User: The target is a PRD domain-containing protein from Listeria.

Target sequence: MSFETDWQMISERSGDAMFFEKVMKKAKTEAEHDGIFLEPAQELGLASHVAAMIRRGREGEMFTIEDKALFDEVSLDSLYLAARICGMVSGIHEDEKYLLSIHFETAKLN

Starting antibody Fv, numbered sequentially along each chain: VH: QVQLQESGGGLVQPRGSLKLSCAASGFDFSSRAFNWVRQAPGKGLEWVARIRKSSGSIATYYADSVRDRFTISRDDSQSMLYLQMNNLKTEDTGIYYCVRNFLIKIFDYWGQGTTLTVSS VL: DIQLTQSPSSLAVSAGEKVTMNCKSSQNLNNELLPLNLLAWYRQKPGQSPKLLIYWASIRASGVPDRFTGSGSGTDFTLTISSVQAEDLAVYYCKQSLSDTTFGGGTKLEIK

Computed backbone of the complex, before any changes:
Amino acid sequence: MSFETDWQMISERSGDAMFFEKVMKKAKTEAEHDGIFLEPAQELGLASHVAAMIRRGREGEMFTIEDKALFDEVSLDSLYLAARICGMVSGIHEDEKYLLSIHFETAKLN
Amino acid sequence: QVQLQESGGGLVQPRGSLKLSCAASGFDFSSRAFNWVRQAPGKGLEWVARIRKSSGSIATYYADSVRDRFTISRDDSQSMLYLQMNNLKTEDTGIYYCVRNFLIKIFDYWGQGTTLTVSS
Amino acid sequence: DIQLTQSPSSLAVSAGEKVTMNCKSSQNLNNELLPLNLLAWYRQKPGQSPKLLIYWASIRASGVPDRFTGSGSGTDFTLTISSVQAEDLAVYYCKQSLSDTTFGGGTKLEIK
Repeated sequence: MSFETDWQMISERSGDAMFFEKVMKKAKTEAEHDGIFLEPAQELGLASHVAAMIRRGREGEMFTIEDKALFDEVSLDSLYLAARICGMVSGIHEDEKYLLSIHFETAKLN
Repeated sequence: QVQLQESGGGLVQPRGSLKLSCAASGFDFSSRAFNWVRQAPGKGLEWVARIRKSSGSIATYYADSVRDRFTISRDDSQSMLYLQMNNLKTEDTGIYYCVRNFLIKIFDYWGQGTTLTVSS
Repeated sequence: DIQLTQSPSSLAVSAGEKVTMNCKSSQNLNNELLPLNLLAWYRQKPGQSPKLLIYWASIRASGVPDRFTGSGSGTDFTLTISSVQAEDLAVYYCKQSLSDTTFGGGTKLEIK
């Protein structure tokens, strides 16, 4: 319904609401330093992804991306930004940066 | 300024052939995937074909309705996308759009279209 | 193949009214690794090519007015125009990106 209600639900689903908030604050700050400004719906999309990523790290759910060519259109600056944020989260696969990077890349369309 | 400009449409008899072109500018063509999407007169949108790079090679994908009759190709040095259409049928009639792919199949930029008419 | 069914097929409203149109998918469009619904909305004004409005069910593309809102998840999706304007006369298509691309049949919006 509201942004705040959706945010609260996402935060709880991460399994670590305080760490989720820390990661999201860093993600928004780092994106803004790179000139990337997320609109509210994009921020909720990023938040949902970050929460899922934090949960995967906590539960030991690893994956690999079989066809990384699907991400060839992502610019290096979006990928590097994603890598910095992924670096905050323990227990996740290095390929998480590819999935996360699409949020930053799409926000450049703003 | 991103631009996609289709050309090569026209009137063709059934079982004939035609090649469409799309000239692209204003972005790094070689880093992007592309699609052709068509629209029959007064009808909706139908995806036709996609081309992208995959692990250093070209990957192509086709709708069942055009498989084995149409060939999508690209010339990265000239920033050109092509659609070779063989054994044309009256149901292939429509406007053909050149479409830039973004990330996971978001169609972020569409050309203005070129018209194919297949009529006896 | 994933089928998308749009409803209504057409509607007519007065300027300033709220419009809701629906897209139903034959399969769940949520990506398990990326918890996003892989559905987009396109607008095609008369005589023009389609233009991206909404991607991933709810995210407005650049330059799209905030009167356009996408919502829904899984198999049921909604495009809402909170206060319709004359320039919103168009056909609206949903599109899925989970597998090979398919479009809905479209919803034609007319302004009285």

Reply: All structures and binding effects discussed here are computed predictions, and none is a measurement.

User: What does light L36Y, in CDR-L1, do?

Reply: It gives a poorer predicted binder than the starting design, which remains the reference for comparison. Neither design has a reliable position on the target, so contacts cannot explain why the larger aromatic side chain fares worse.

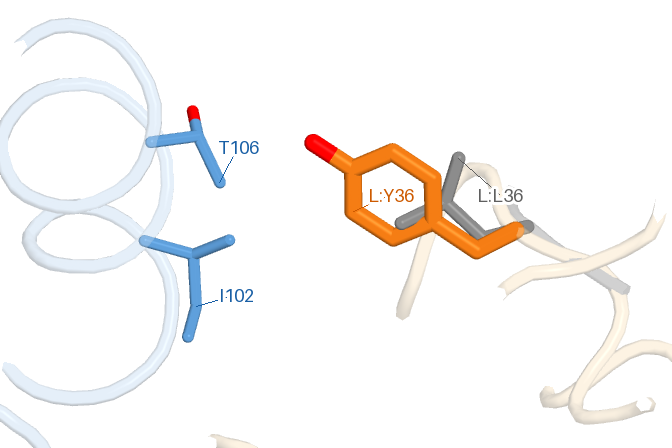
Light L36Y near target I102 and T106, with the old binder laid onto the new pose, the old side chain gray, the new one orange and target residues blue. In every panel, a dashed line is a polar contact in that particular model; the text follows the consensus of the predictions, so the two can differ.

User: And light L34F, in the same loop?

Reply: Predicted affinity is about the same, so the reference stays. Trading leucine for an aromatic ring keeps the position hydrophobic and leaves the binding geometry uncertain.

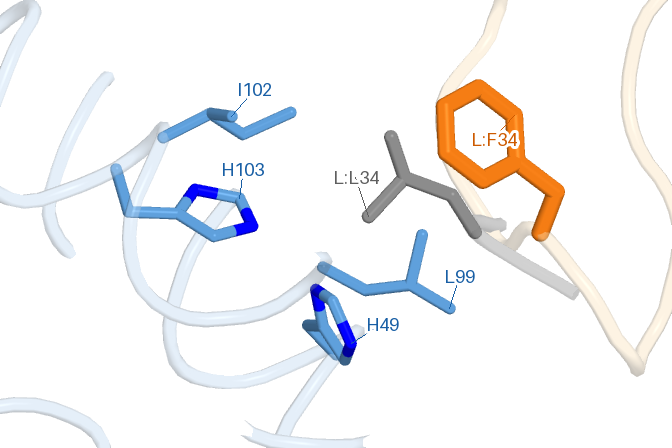
Light L34F with target H49, L99, I102 and H103.

User: What about heavy F102L, in CDR-H3?

Reply: This is expected to leave affinity essentially unchanged, and it is not kept. With either phenylalanine or the smaller leucine, the antibody has no convincing placement.

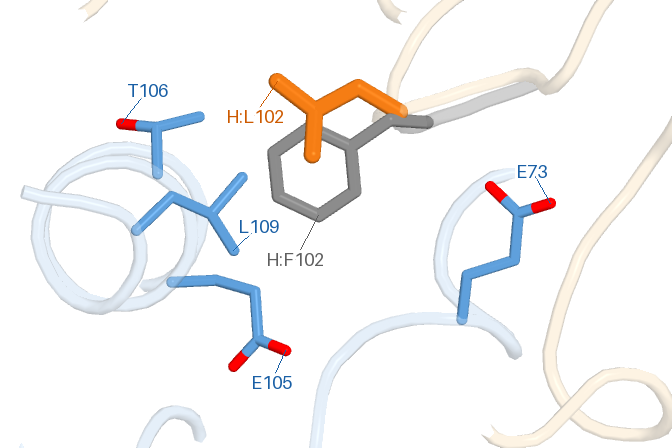
Heavy F102L with target E73, E105, T106 and L109.

User: How does the framework mutation light Y55Q fare?

Reply: It is neither a better nor a poorer predicted binder, so tyrosine stays. Glutamine offers hydrogen bonding without the ring, but with both complexes uncertain, the tie says little about what this position needs.

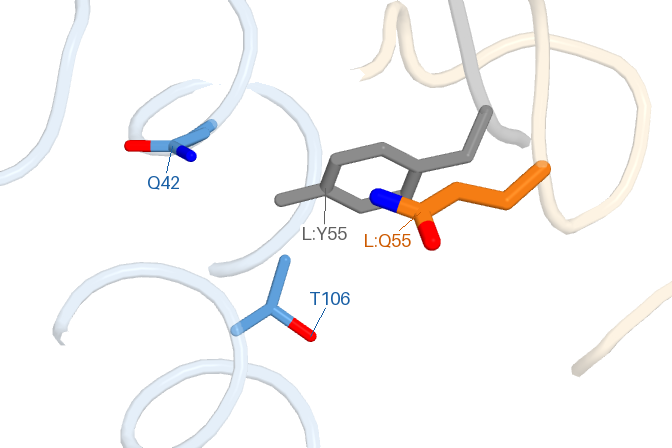
Light Y55Q with target Q42 and T106.

User: What happens with heavy S54Y, in CDR-H2?

Reply: It is expected to reduce affinity, and the starting design is still the reference. A small polar side chain becomes a bulky one, but there is no dependable structure from which to read a cause.

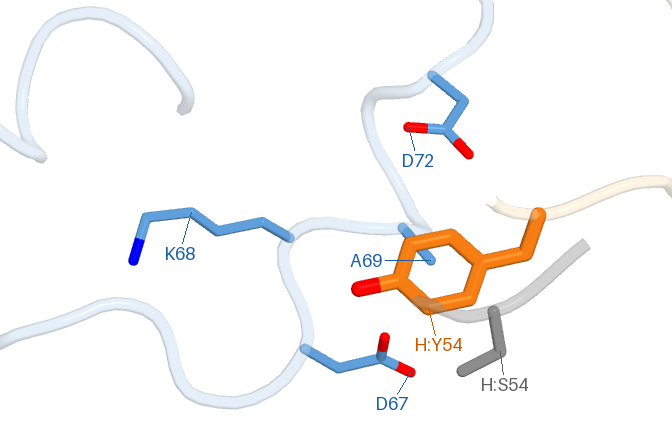
Heavy S54Y with target D67, K68, A69 and D72.

User: Suppose light L33Q and light W56M come together.

Reply: The pair makes a better predicted binder and becomes the reference. The antibody now adopts a credible pose, in which light M56 of CDR-L2 rests against target I102, while light Q33 of CDR-L1 just grazes target loop residues F63, T64 and E66.

Flexible methionine may fit the helix surface more easily than rigid tryptophan, and glutamine may suit a partly polar edge better than leucine. Neither mutation is tested alone, so the credit belongs to the pair.

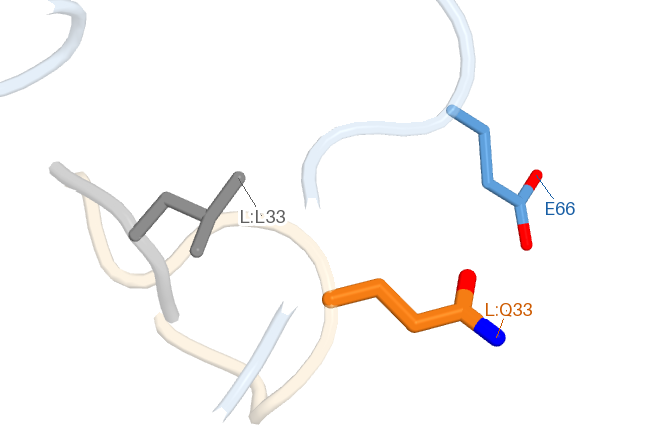
Light L33Q near target E66, with the old binder laid onto the new pose.

User: From there, what do light L36F and light S62E do?

Reply: Together they are predicted to destabilize the complex, and both are dropped. In the reference, light L36 lies against target L99, while light S62, in CDR-L2, has no consistent partner. With the mutations, the pose becomes uncertain again. The ring might crowd a leucine-sized space, or the new negative charge might be unwelcome, but the effects cannot be separated.

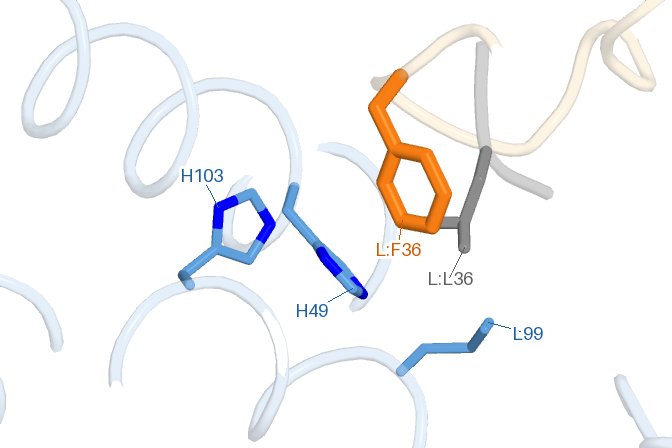
Light L36F with target H49, L99 and H103.

User: What about heavy L103V, in CDR-H3?

Reply: This is expected to enhance affinity greatly, and the design becomes the reference. The leucine touches target E73, I102 and E105, and its backbone hydrogen-bonds to E73. Valine gives up that bond but keeps those neighbours and adds target V74.

Elsewhere, heavy D108 meets target L109, light L36 reaches target F71, and light Y55 forms a hydrogen bond to target Q42. The shorter, branched side chain plausibly lets both chains settle better against the target.

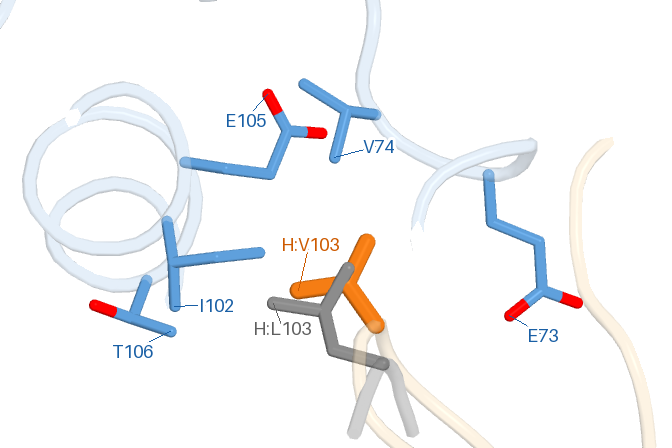
Heavy L103V with target E73, V74, I102, E105 and T106.

User: And heavy V103Y at that same position?

Reply: It is a far poorer predicted binder, so valine stays. Tyrosine keeps valine's partners, adds target F71, and hydrogen-bonds to target S101 and the backbone of target Y98. The light chain's contacts change too: light L34 trades target F71 for L99, light Q33 leaves target E66, and light I59 leaves target G45.

Since valine outperforms both leucine and tyrosine, bulk here probably compromises the wider fit, even when the local contacts look richer.

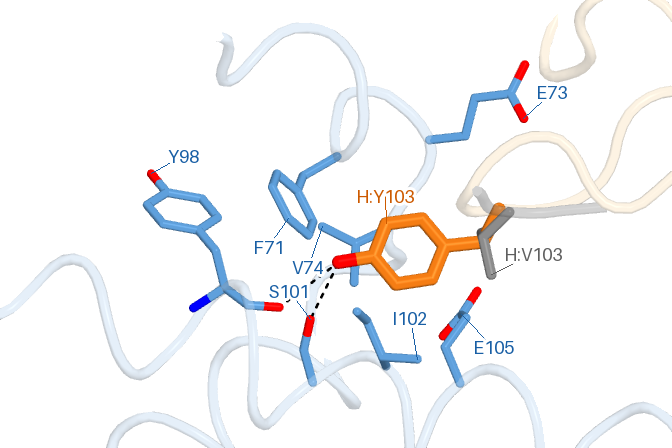
Heavy V103Y with target F71, E73, V74, Y98, S101, I102 and E105.

User: How does light M56R fare?

Reply: Arginine is expected to reduce affinity, and the reference holds. Methionine lies against target I102, whereas arginine only brushes target H103. Light Y55 shifts its hydrogen bond from the side chain of target T106 to its backbone and gains target L109, while light L36 loses target F71 and light I59 loses target G45. A charged group seems a poor replacement for methionine's hydrophobic contact.

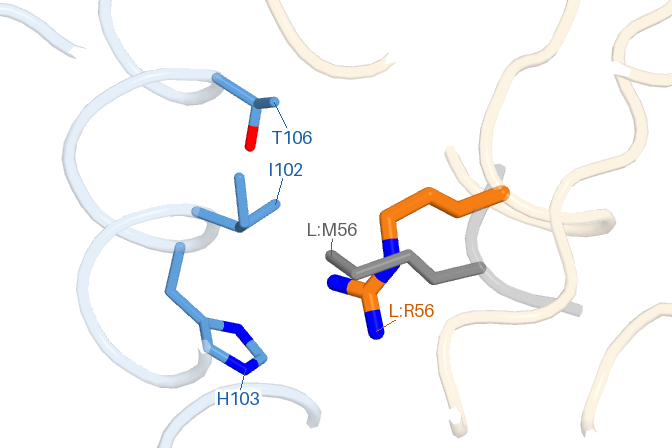
Light M56R with target I102, H103 and T106.

User: What do heavy K53I and heavy I104V do together?

Reply: They are predicted to stabilize the complex, and both are carried forward. In CDR-H3, heavy V104 retains isoleucine's contacts with target L70 and I102 and adds F71, all hydrophobic partners. Heavy position 53, in CDR-H2, has no lasting contact as either lysine or isoleucine.

Light E32 also gains a hydrogen bond between its backbone and that of target T64, and light M56 reaches target H103. A more compact CDR-H3 may again improve the fit, but removing the lysine could also help indirectly.

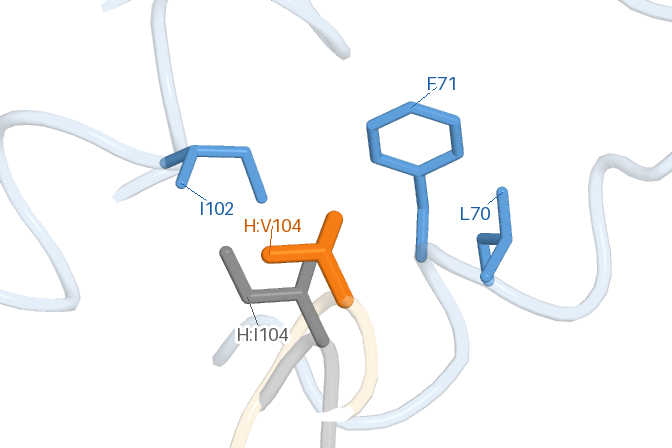
Heavy I104V with target L70, F71 and I102.

User: What about light E32Y with light R60F?

Reply: That design is a much poorer predicted binder and is set aside. In CDR-L1, the tyrosine lies against target I65, L70 and L99, but the backbone bond to target T64 disappears. In CDR-L2, phenylalanine only skims target A41, on which arginine rests in the reference.

Heavy D108 also loses target L109, light L34 loses target F71, and light P35 loses target F63. The new hydrophobic contacts apparently fail to repay these losses, though either mutation could be responsible.

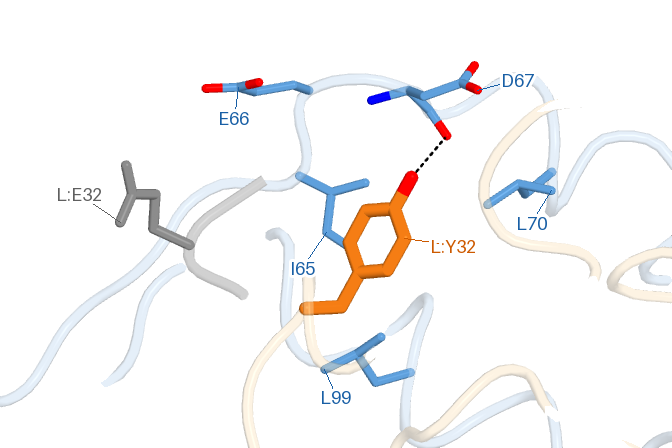
Light E32Y near target I65, E66, D67, L70 and L99, with the old binder laid onto the new pose.

User: And light Y55N with light S62T?

Reply: These are predicted to destabilize the complex severely, so neither is kept. In the reference, light Y55 leans on target T106 and hydrogen-bonds to both it and target Q42, while light S62 hydrogen-bonds to target E39. The mutated antibody has no reliable placement. Asparagine may be too short to replace tyrosine, and threonine's extra methyl group could add its own penalty.

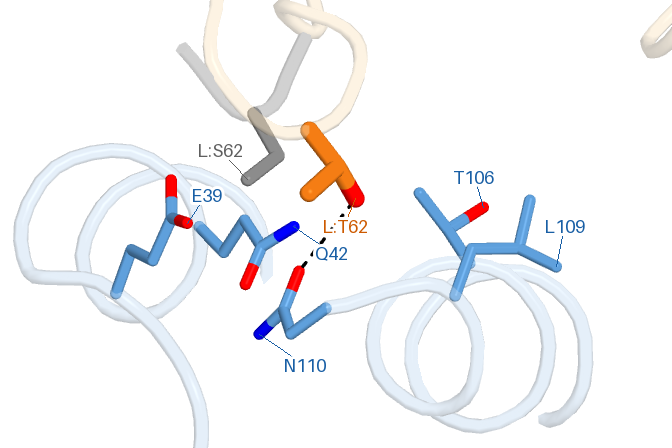
Light S62T with target E39, Q42, T106, L109 and N110.

User: What does light Y55H do alone?

Reply: It is expected to reduce affinity sharply, leaving the reference in place. Histidine still touches target T106 but hydrogen-bonds to neither it nor Q42. Light S62 gains target N110, yet light E32 loses its backbone bond to target T64, light L36 loses target F71, and light M56 loses target H103.

Tyrosine's reach and hydroxyl appear important in this pose. The earlier tie with glutamine comes from a design with no settled pose to disrupt.

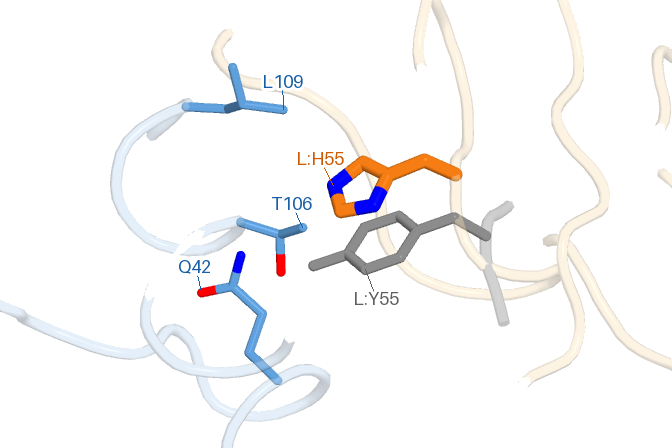
Light Y55H with target Q42, T106 and L109.

User: How do heavy F102K and heavy D108V, both in CDR-H3, fare?

Reply: The result is a far poorer predicted binder, and the reference is unchanged. Heavy F102 covers target E105, T106 and L109 along a helix. Lysine keeps only L109 and forms a salt bridge with target E73, while heavy V108 lacks aspartate's contact with target L109.

The antibody shifts. Heavy R32 also pairs with target E73 and heavy R52 bonds to the backbone of target K68, but heavy V103 loses target E73, light E32 loses target T64, and light L34 loses target F71. New salt bridges do not seem to compensate for the disturbed fit, whichever mutation causes it.

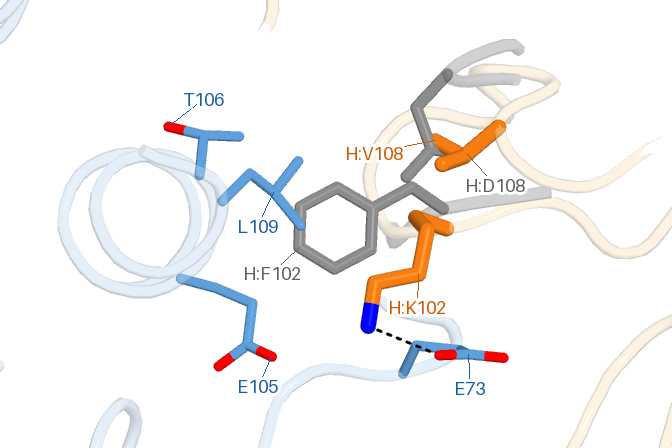
Heavy F102K and D108V with target E73, E105, T106 and L109.

User: What about heavy A33S, in CDR-H1?

Reply: Serine is expected to enhance affinity, and this design becomes the reference. Alanine scarcely reaches target E73, whereas serine hydrogen-bonds to it through both side chain and backbone. A small hydroxyl probably helps by giving the carboxylate a partner with little added bulk.

Nearby, heavy R52 gains target A69, heavy I53 gains target D72, and heavy F102 gains target E73. In exchange, heavy V103 lets go of target E73 and E105, and heavy D108 of target L109.

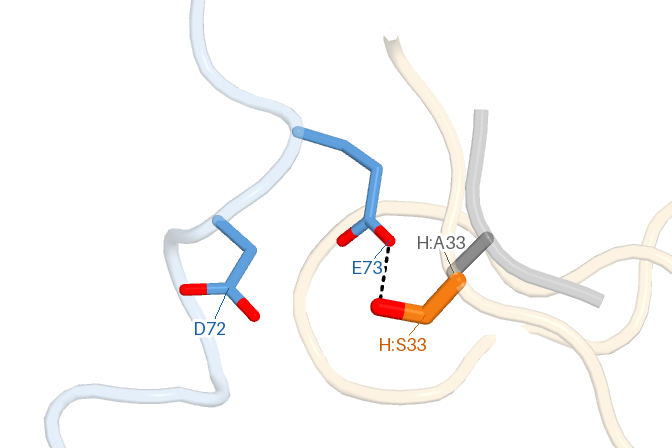
Heavy A33S with target D72 and E73.

User: What does heavy F102L do in this background?

Reply: Predicted affinity is about level, so phenylalanine is retained. Leucine keeps target T106 and L109 but not E73 or E105, and heavy V103 loses target F71, V74 and I102. Meanwhile, heavy R32 forms a salt bridge with target E105 and light L34 meets target F71. These gains may offset the losses, suggesting that a hydrophobic side chain can serve here without being aromatic.

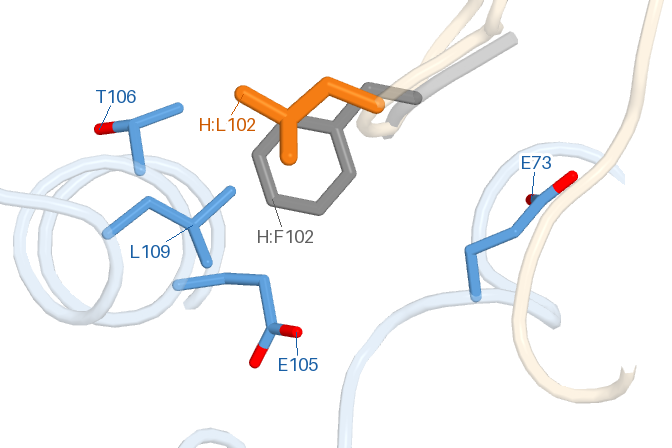
Heavy F102L with target E73, E105, T106 and L109.

User: Which design is best overall?

Reply: It is the one carrying heavy A33S, K53I, L103V and I104V with light L33Q and W56M. It is a far better predicted binder than the start, with a confidently modelled interface.

Its sequence: VH: QVQLQESGGGLVQPRGSLKLSCAASGFDFSSRSFNWVRQAPGKGLEWVARIRISSGSIATYYADSVRDRFTISRDDSQSMLYLQMNNLKTEDTGIYYCVRNFVVKIFDYWGQGTTLTVSS VL: DIQLTQSPSSLAVSAGEKVTMNCKSSQNLNNEQLPLNLLAWYRQKPGQSPKLLIYMASIRASGVPDRFTGSGSGTDFTLTISSVQAEDLAVYYCKQSLSDTTFGGGTKLEIK

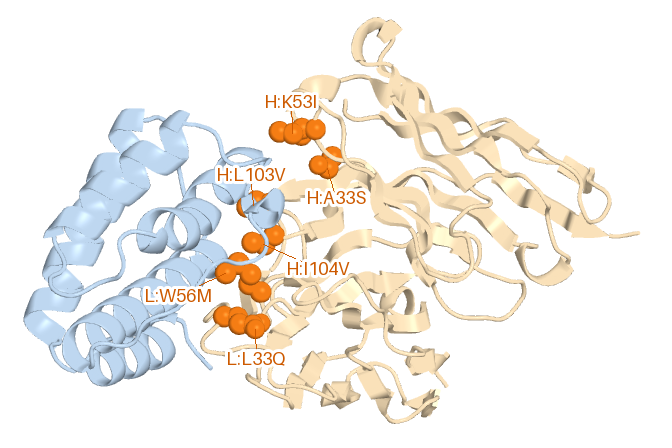
The whole final complex, with the target pale blue, the binder pale orange and side chains that differ from the start as orange spheres.

User: What does this target want from a binder?

Reply: The predictions favor compact hydrophobic side chains in CDR-H3, with valines at heavy 103 and 104 sharing the patch formed by target L70, F71, V74 and I102. Beside them, phenylalanine or leucine at heavy 102 covers target T106 and L109. The target's acidic residues take polar partners: heavy S33 and N101 hydrogen-bond to target E73, while heavy R52 and K105 form salt bridges with target D72 and D67, respectively.

On the light chain, they favor tyrosine at 55 for bonding to target T106, methionine at 56 against target I102, and P35 and L36 against target L99. Light R60 rests on target A41, and light S62 bonds to target E39.

They argue against bulk at heavy 103, histidine at light 55 and arginine at light 56. Designs with aromatic residues at light 32, 36 or 60, or lysine at heavy 102, also fare poorly, though that evidence comes mostly from paired mutations. Overall, the predictions favor modest changes that let both chains fit over new local contacts gained at the expense of the wider interface.